Biochemist: An aspartate sits on a helix of the bacterial killer suppression protein, amid the site this nanobody faces.

The target is: MDIIFKTKKFQKLCNSEVELIKKFGKTCARKIRARLDDLQAAETLEALRTLPGRCHGLKGDRKNQLSLDVEQPLRLIFEPSNLDIKRKNDGGLDWSSVNEIRVIGVEDTHD

The starting nanobody is: QVQLQESGGGLVQAGGSLRVSCAASGRTDSINAMAWFRQAPGKEREFLAAMNSYGSTLYGDSVRGRFTISRDYAKNSVDLQLDGLRPEDTAVYYCAALLRWARMRDESKYDYWGQGTQVTVSS

Predicted complex (target, then binder):
């Protein structure tokens, strides 16, 4: 999928393995890289259902955002960036219609 | 600025092998992925293979199992090993560099292109 970043700061971190390791440590950086690699290689968001990281939608005010596991308790947070987001008949996001995402950052999604 | 230089093209008989290489120079630290494409006369450009800066690879369906992309760290190059060559593999082979996090199969997302190297497979 196409990946854009909410902030230039986080994009620069993701573009540099050395800087990513400095920020998050070796284990977390390796997982962030693996998640970004899977996201880039996927044709649509649907492919993420069968990949590591337990990709799922967030709840409440963040219901349009998704989470991928990295080093616990941290998550990689992103959202669809398609101009016209499609919904299934049940109102859920149509993952097969998502081919562009915006990466928000790495965070702990506790309450 | 990124400059790309292909090498290793030539004439080979059907069933033969070639290795094409792509050397990158300039601001190579900004490269997210390197890819190989080809274009035969009168045909659209075709995705063959890509490797991102993390070492993950992706192959086009028409070349799966026959072509192998690899990185040569000593030469600072991304190579494509072409095995089991057929006359229909005759084309100009292009190296391309992707600076952004985009689909590696999508040729329209690639920012820099080499001039190409001719591969000709005789029957």
């Amino acid at each position: 999928m196409d990946i854009i970043f909410k902030t230039k700061k986080f994009q620069k971190l993701c573009n540099s393995e050395v800087e990513l390791i400095k920020k998050f440590g070796k284990t977390c950086a390796r997982k962030i890289r693996a998640r970004l690699d899977d996201l880039q290689a996927a044709e649509t968001l649907e492919a993420l259902r069968t990949l590591p990281g337990r990709c799922h939608g967030l709840k409440g005010d963040r219901k349009n955002q998704l989470s991928l596991d990295v080093e616990q308790p941290l998550r990689l947070i992103f959202e669809p960036s398609n101009l016209d987001i499609k919904r299934k008949n049940d109102g859920g996001l149509d993952w097969s219609s998502v081919n562009e995402i915006r990466v928000i950052g790495v965070e702990d999604t506790h309450d | 600025q990124v400059q790309l230089q292909e090498s290793g093209g030539g004439l080979v008989q059907a069933g033969g092998s070639l290795r094409v290489s792509c050397a990158a120079s300039g601001r190579t630290d900004s490269i997210n992925a390197m890819a190989w494409f080809r274009q035969a006369p009168g045909k659209e450009r075709e995705f063959l293979a890509a490797m991102n800066s993390y070492g993950s690879t992706l192959y086009g369906d028409s070349v799966r199992g026959r072509f192998t992309i690899s990185r040569d760290y000593a030469k600072n190059s991304v190579d494509l090993q072409l095995d089991g060559l057929r006359p229909e593999d005759t084309a100009v082979y292009y190296c391309a560099a992707l600076l952004r996090w985009a689909r590696m199969r999508d040729e329209s997302k690639y920012d820099y292109w080499g001039q190409g190297t001719q591969v000709t497979v005789s029957s």

What surrounds that aspartate?

Structural biologist: It is the target's D37, with R33, D38 and Q40 on the same helix and a strand carrying D2, I3 and F5 nearby. Numbering is sequential along each chain, not by an antibody scheme. Every structure and binding effect here is a computer prediction, not a measurement.

Biochemist: Taking the starting nanobody as the baseline, what does R100K/W101L do in CDR3?

Structural biologist: It underperforms in silico. Position 100 only grazes target Q40 either way. W101 packed against target I3, F5, L36 and Q40, hydrogen bonding to N15 and the I3 backbone. Leucine loses I3 and N15, and the pose shifts, suggesting it fills this spot poorly.

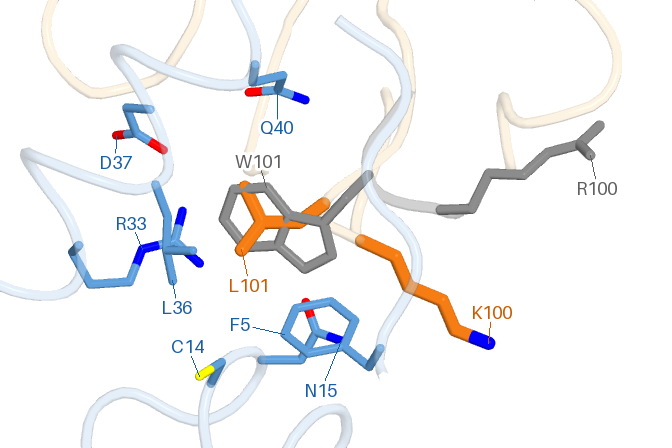
R100K/W101L near target F5, L36 and Q40, with old side chains gray, new ones orange and target residues blue. Here and below, any dashes link polar atoms that lie close in one sampled model; only those that persist from model to model count as bonds in the text.

Biochemist: And S56G, in CDR2?

Structural biologist: Computed binding goes down sharply, with no reliable docking. Glycine removes the hydroxyl that bonded to target D37 and may also loosen the loop.

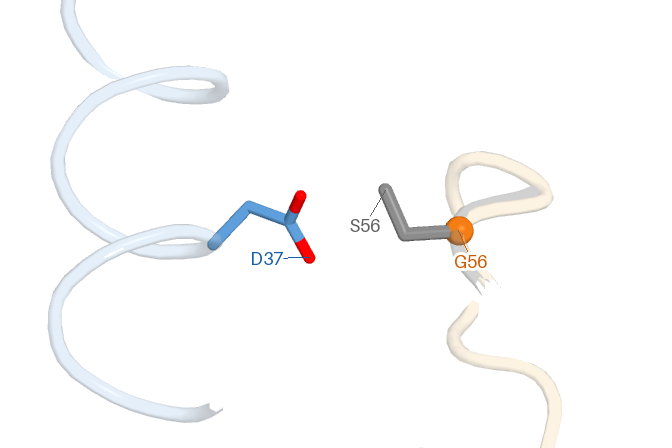
S56G laid onto the baseline pose, beside target D37.

Biochemist: What about N32Y/W101P, spanning CDR1 and CDR3?

Structural biologist: It is predicted to be severely damaging, and no convincing complex forms. N32 had hydrogen bonded to target Q40. Proline lacks both tryptophan's ring system and a backbone NH for strand pairing, though either mutation could be responsible.

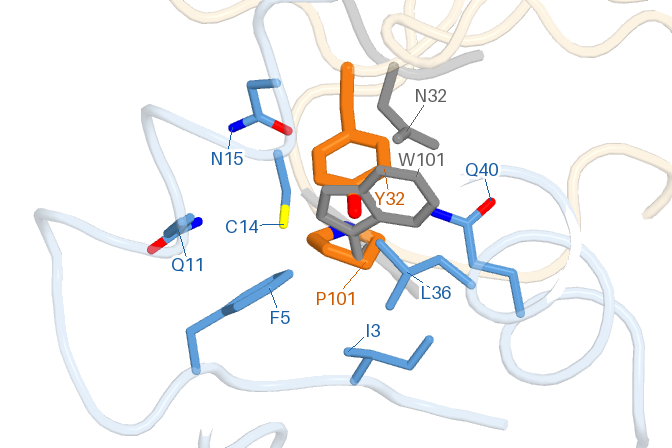
N32Y/W101P near target I3, F5 and Q40.

Biochemist: How does W101Y/R103F fare?

Structural biologist: It underperforms badly in silico, leaving the pose uncertain. Tyrosine is smaller than tryptophan, and phenylalanine cannot replace R103's salt bridge to target E43. Their effects cannot be separated here.

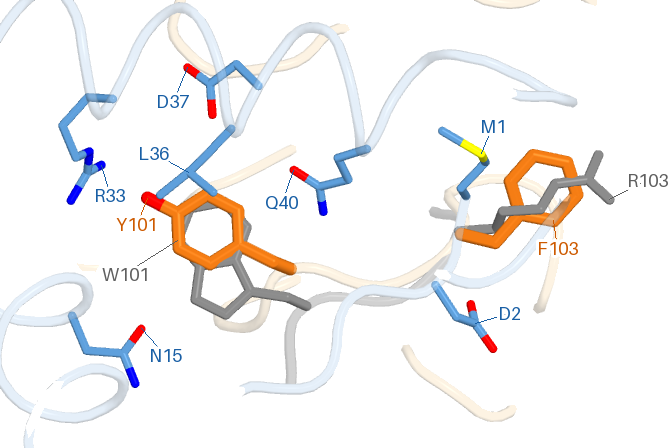
W101Y/R103F near target M1, D2 and L36.

Biochemist: And S56N/A102L?

Structural biologist: Computed binding goes up, making this the baseline. N56 trades serine's bond to target D37 for one to D38 and rests against A41. L102 keeps the backbone bond to target Q40 and adds packing on D2. Both longer side chains reach new surface, so either may contribute.

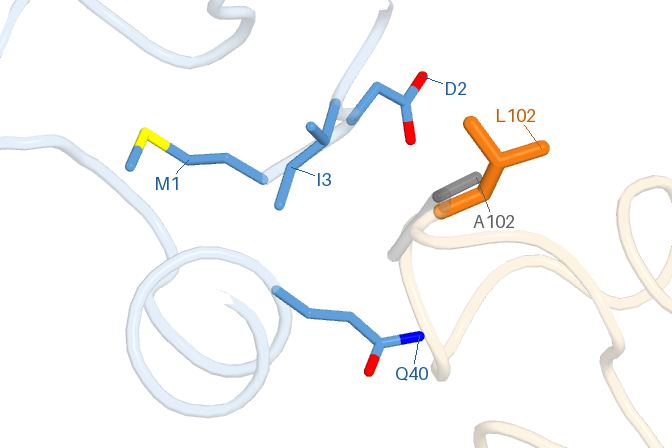
A102L beside target D2 and Q40.

Biochemist: What happens with N52D/L98G, in CDR2 and CDR3?

Structural biologist: Computed binding goes down steeply, and the nanobody finds no dependable placement. N52 lay against target D37 and bonded to its backbone, so an aspartate there is probably repelled. L98 hardly reached target Q40, but glycine might destabilize CDR3.

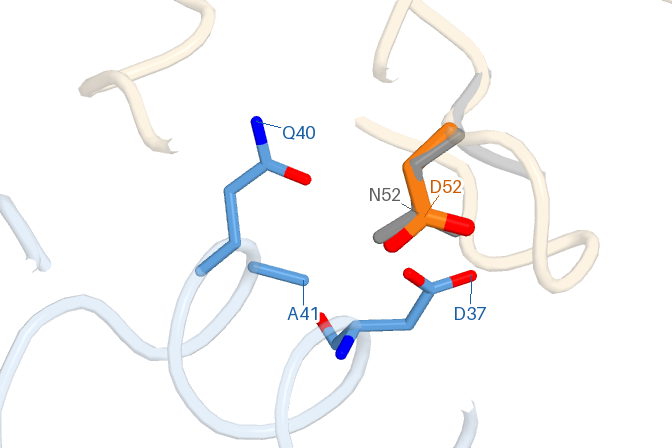
N52D laid onto the baseline pose, near target D37 and Q40.

Biochemist: And N52S alone?

Structural biologist: It is predicted to be advantageous and joins the baseline. Serine bonds to the side chain of target D37 instead of its backbone. N56 now reaches D37 too, and W101 bonds to the target's C14 backbone. The smaller residue seems to let the loops settle better.

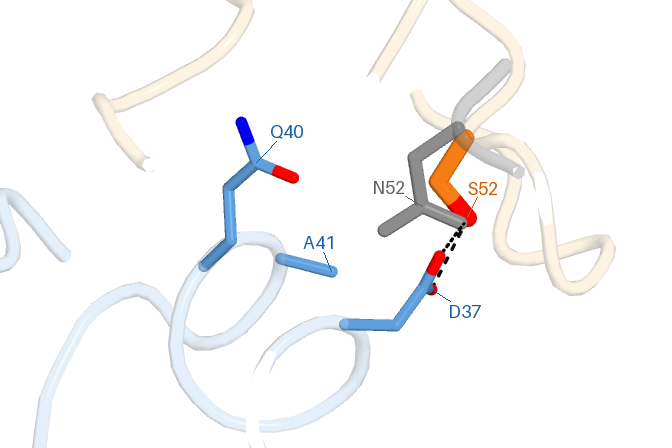
N52S beside target D37, Q40 and A41.

Biochemist: What does D29S/R100W do, in CDR1 and CDR3?

Structural biologist: This variant underperforms in silico. Position 29 loses a faint contact with target R33. W100 keeps the backbone bond to target Q40 and adds packing on N15, but W101 loses its bond to C14. The bulk may disturb its neighbor, or the lost negative charge near R33 may matter.

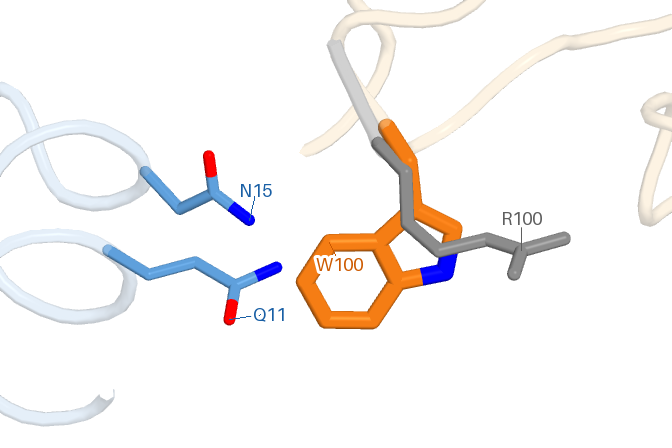
R100W near target Q11 and N15.

Biochemist: How about S53D/W101L?

Structural biologist: The pair is predicted to be highly damaging, with no trustworthy pose. The S53 backbone bonded to target D37, so aspartate brings like charges close. Leucine also gives up the tryptophan's broad packing and its capacity for side-chain hydrogen bonds.

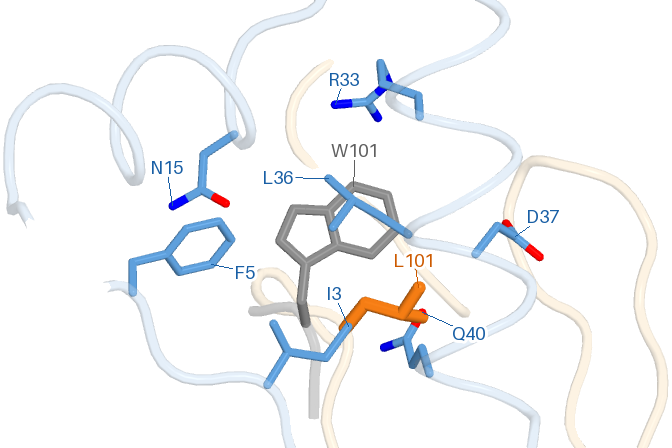
W101L laid onto the baseline pose, near target I3, F5 and L36.

Biochemist: And S53R/L99F?

Structural biologist: It is predicted to be tolerated, with little change, so the baseline stays. R53 preserves the backbone bond to target D37 despite approaching the like-charged R33. The nanobody's position 99 loses only a marginal contact with target N15. Neither side chain gains a useful partner.

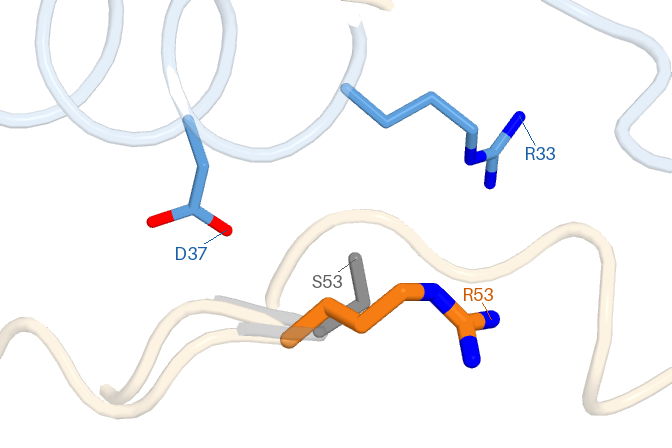
S53R beside target R33 and D37.

Biochemist: What of S52N/R103N?

Structural biologist: Computed binding goes down. N52 still bonds to target D37, but N56 lets go of D37 and D38. R103 had packed and formed a salt bridge with target D2, and bonded to the target's N99 backbone. Asparagine, short and neutral, keeps only a backbone bond to D2. Both mutations plausibly cost something.

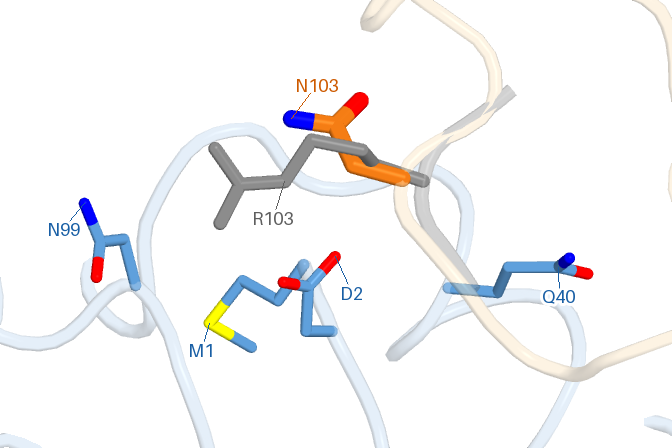
R103N near target D2 and N99.

Biochemist: And L98P?

Structural biologist: It underperforms heavily in silico, without a credible complex. L98 only brushed target Q40, so contacts do not explain this. Proline may distort the base of CDR3.

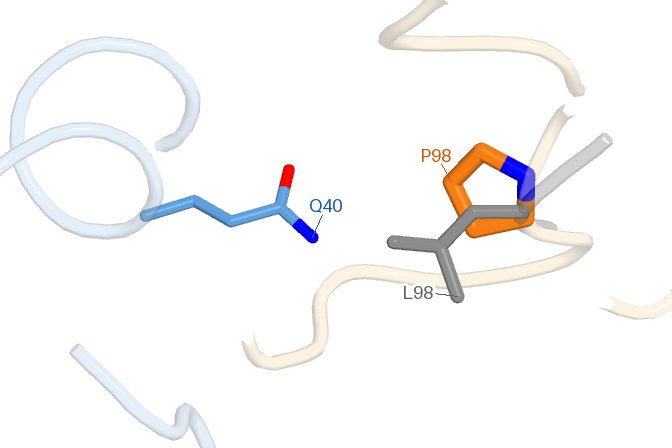
L98P near target Q40.

Biochemist: What about S52H/Y54D, both in CDR2?

Structural biologist: Computed binding goes down drastically, and the docking becomes unreliable. Y54 lay across target R30, R33, A34 and D37. Aspartate removes that ring and adds negative charge near D37, while histidine may crowd the space where S52 bonded to it.

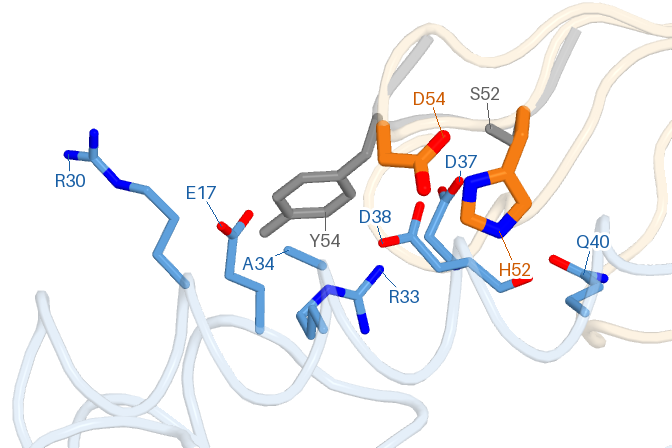
S52H/Y54D laid onto the baseline pose, near target R30, R33, A34 and D37.

Biochemist: And R103F by itself?

Structural biologist: It is predicted to be very damaging, leaving no well-defined pose. Phenylalanine can neither pair with the charge of target D2 nor donate a bond to the target's N99 backbone. That suggests this position needs arginine's polar tip, beyond mere bulk.

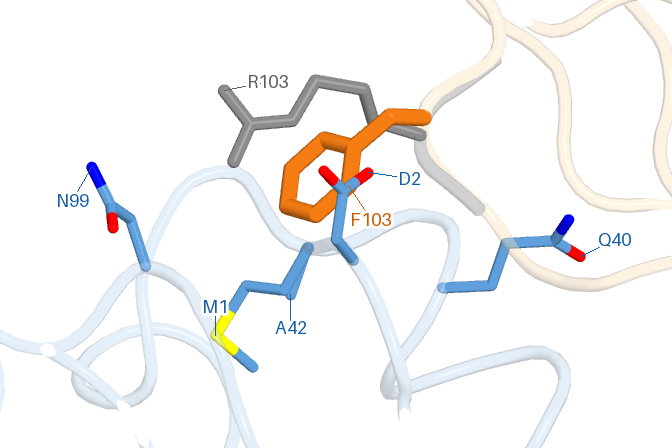
R103F laid onto the baseline pose, near target D2 and N99.

Biochemist: How does the reversion N56S fare?

Structural biologist: It underperforms in silico. Serine holds target D37 but loses D38 and A41, and the backbones of S53 and Y54 release D37. Asparagine's extra reach appears to help seat CDR2.

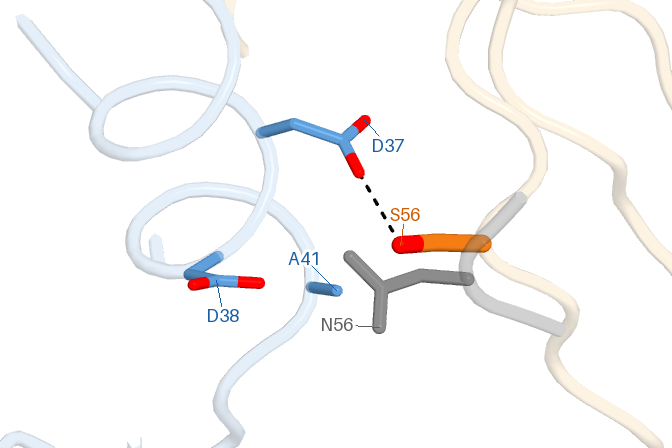
N56S beside target D37, D38 and A41.

Biochemist: And N56I?

Structural biologist: Computed binding goes down a long way. Isoleucine leans on target D37 but cannot hydrogen bond to it or D38. Pressing a nonpolar group against a carboxylate is probably costly.

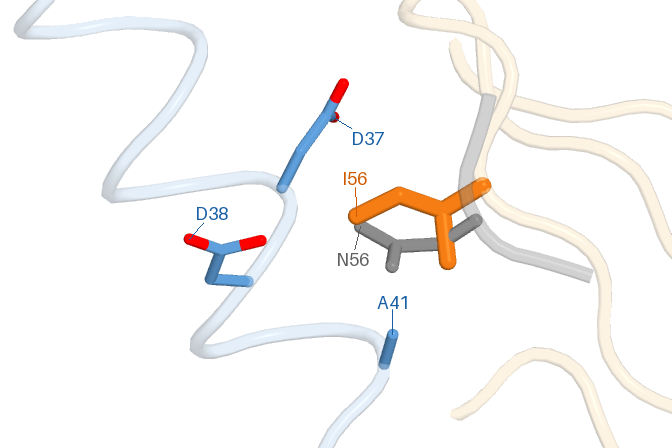
N56I beside target D37, D38 and A41.

Biochemist: What does S53F/L102F do?

Structural biologist: It outperforms the baseline in silico and replaces it. F53 keeps the backbone bond to target D37 and packs against R33, as aromatic rings often do with arginine. The I31 backbone in CDR1 gains a bond to R33. F102 contacts target D2 and Q40 as leucine did. The new contacts point toward F53, but neither mutation is isolated.

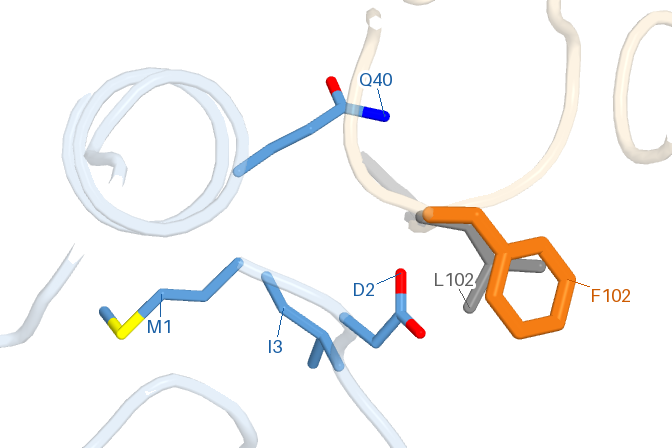
L102F beside target D2 and Q40.

Biochemist: And S52Y/F53L?

Structural biologist: It is predicted to be strongly damaging. Y52 packs against target D37 and A41 but loses serine's hydrogen bond. L53 still touches target R33, yet its backbone releases D37, and CDR1's D29, I31 and N32 all lose their bonds to R33. The bulky tyrosine may push the loops out of place.

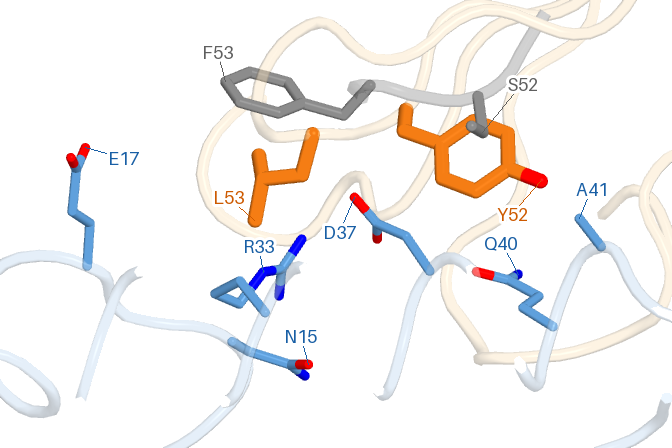
S52Y/F53L near target R33, D37 and A41.

Biochemist: What about F53L/N56R?

Structural biologist: Computed binding goes down, so the baseline stands. R56 forms a salt bridge with target D38 and stays against A41, but gives up D37. L53 keeps its backbone bond to D37 without packing on R33, and CDR1 again releases R33. That shared loss suggests the F53 ring helps position the target's arginine.

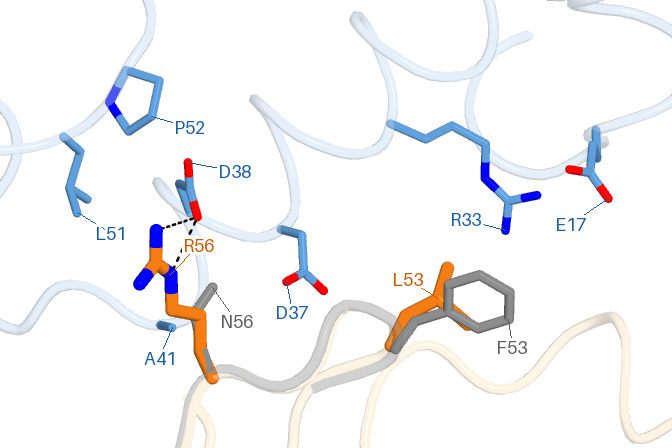
F53L/N56R near target R33, D37, D38 and A41.

Biochemist: Which design is best overall?

Structural biologist: The one carrying N52S/S53F/S56N/A102F, which far outperforms the start in silico and has a confidently modelled interface.

Its sequence is: QVQLQESGGGLVQAGGSLRVSCAASGRTDSINAMAWFRQAPGKEREFLAAMSFYGNTLYGDSVRGRFTISRDYAKNSVDLQLDGLRPEDTAVYYCAALLRWFRMRDESKYDYWGQGTQVTVSS

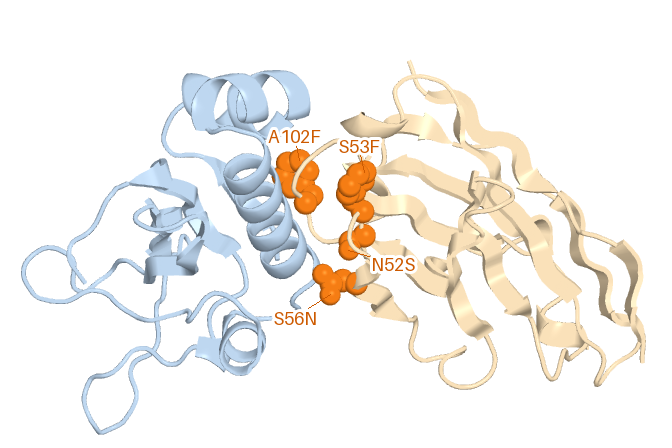
The final complex, with the target pale blue, the nanobody pale orange and side chains that differ from the start as orange spheres.

Biochemist: So what does this target want from a binder?

Structural biologist: The predictions favor neutral hydrogen bond donors around the target's D37 and D38: a small serine at nanobody position 52 and asparagine at 56. They favor aromatic rings at 53 and 54 over target R33, which CDR1 also grips.

In CDR3, they favor W101 against target I3, F5 and L36, although it is never mutated alone. Position 102 accommodates a large nonpolar side chain beside target D2, while R103 and R105 supply positive charge for D2 and E43.

The predictions argue against glycine or isoleucine at 56, losing the arginine at 103, and proline at 98. Paired mutations also suggest avoiding bulk at 52, acidic residues at 52 through 54, and anything smaller than tryptophan at 101.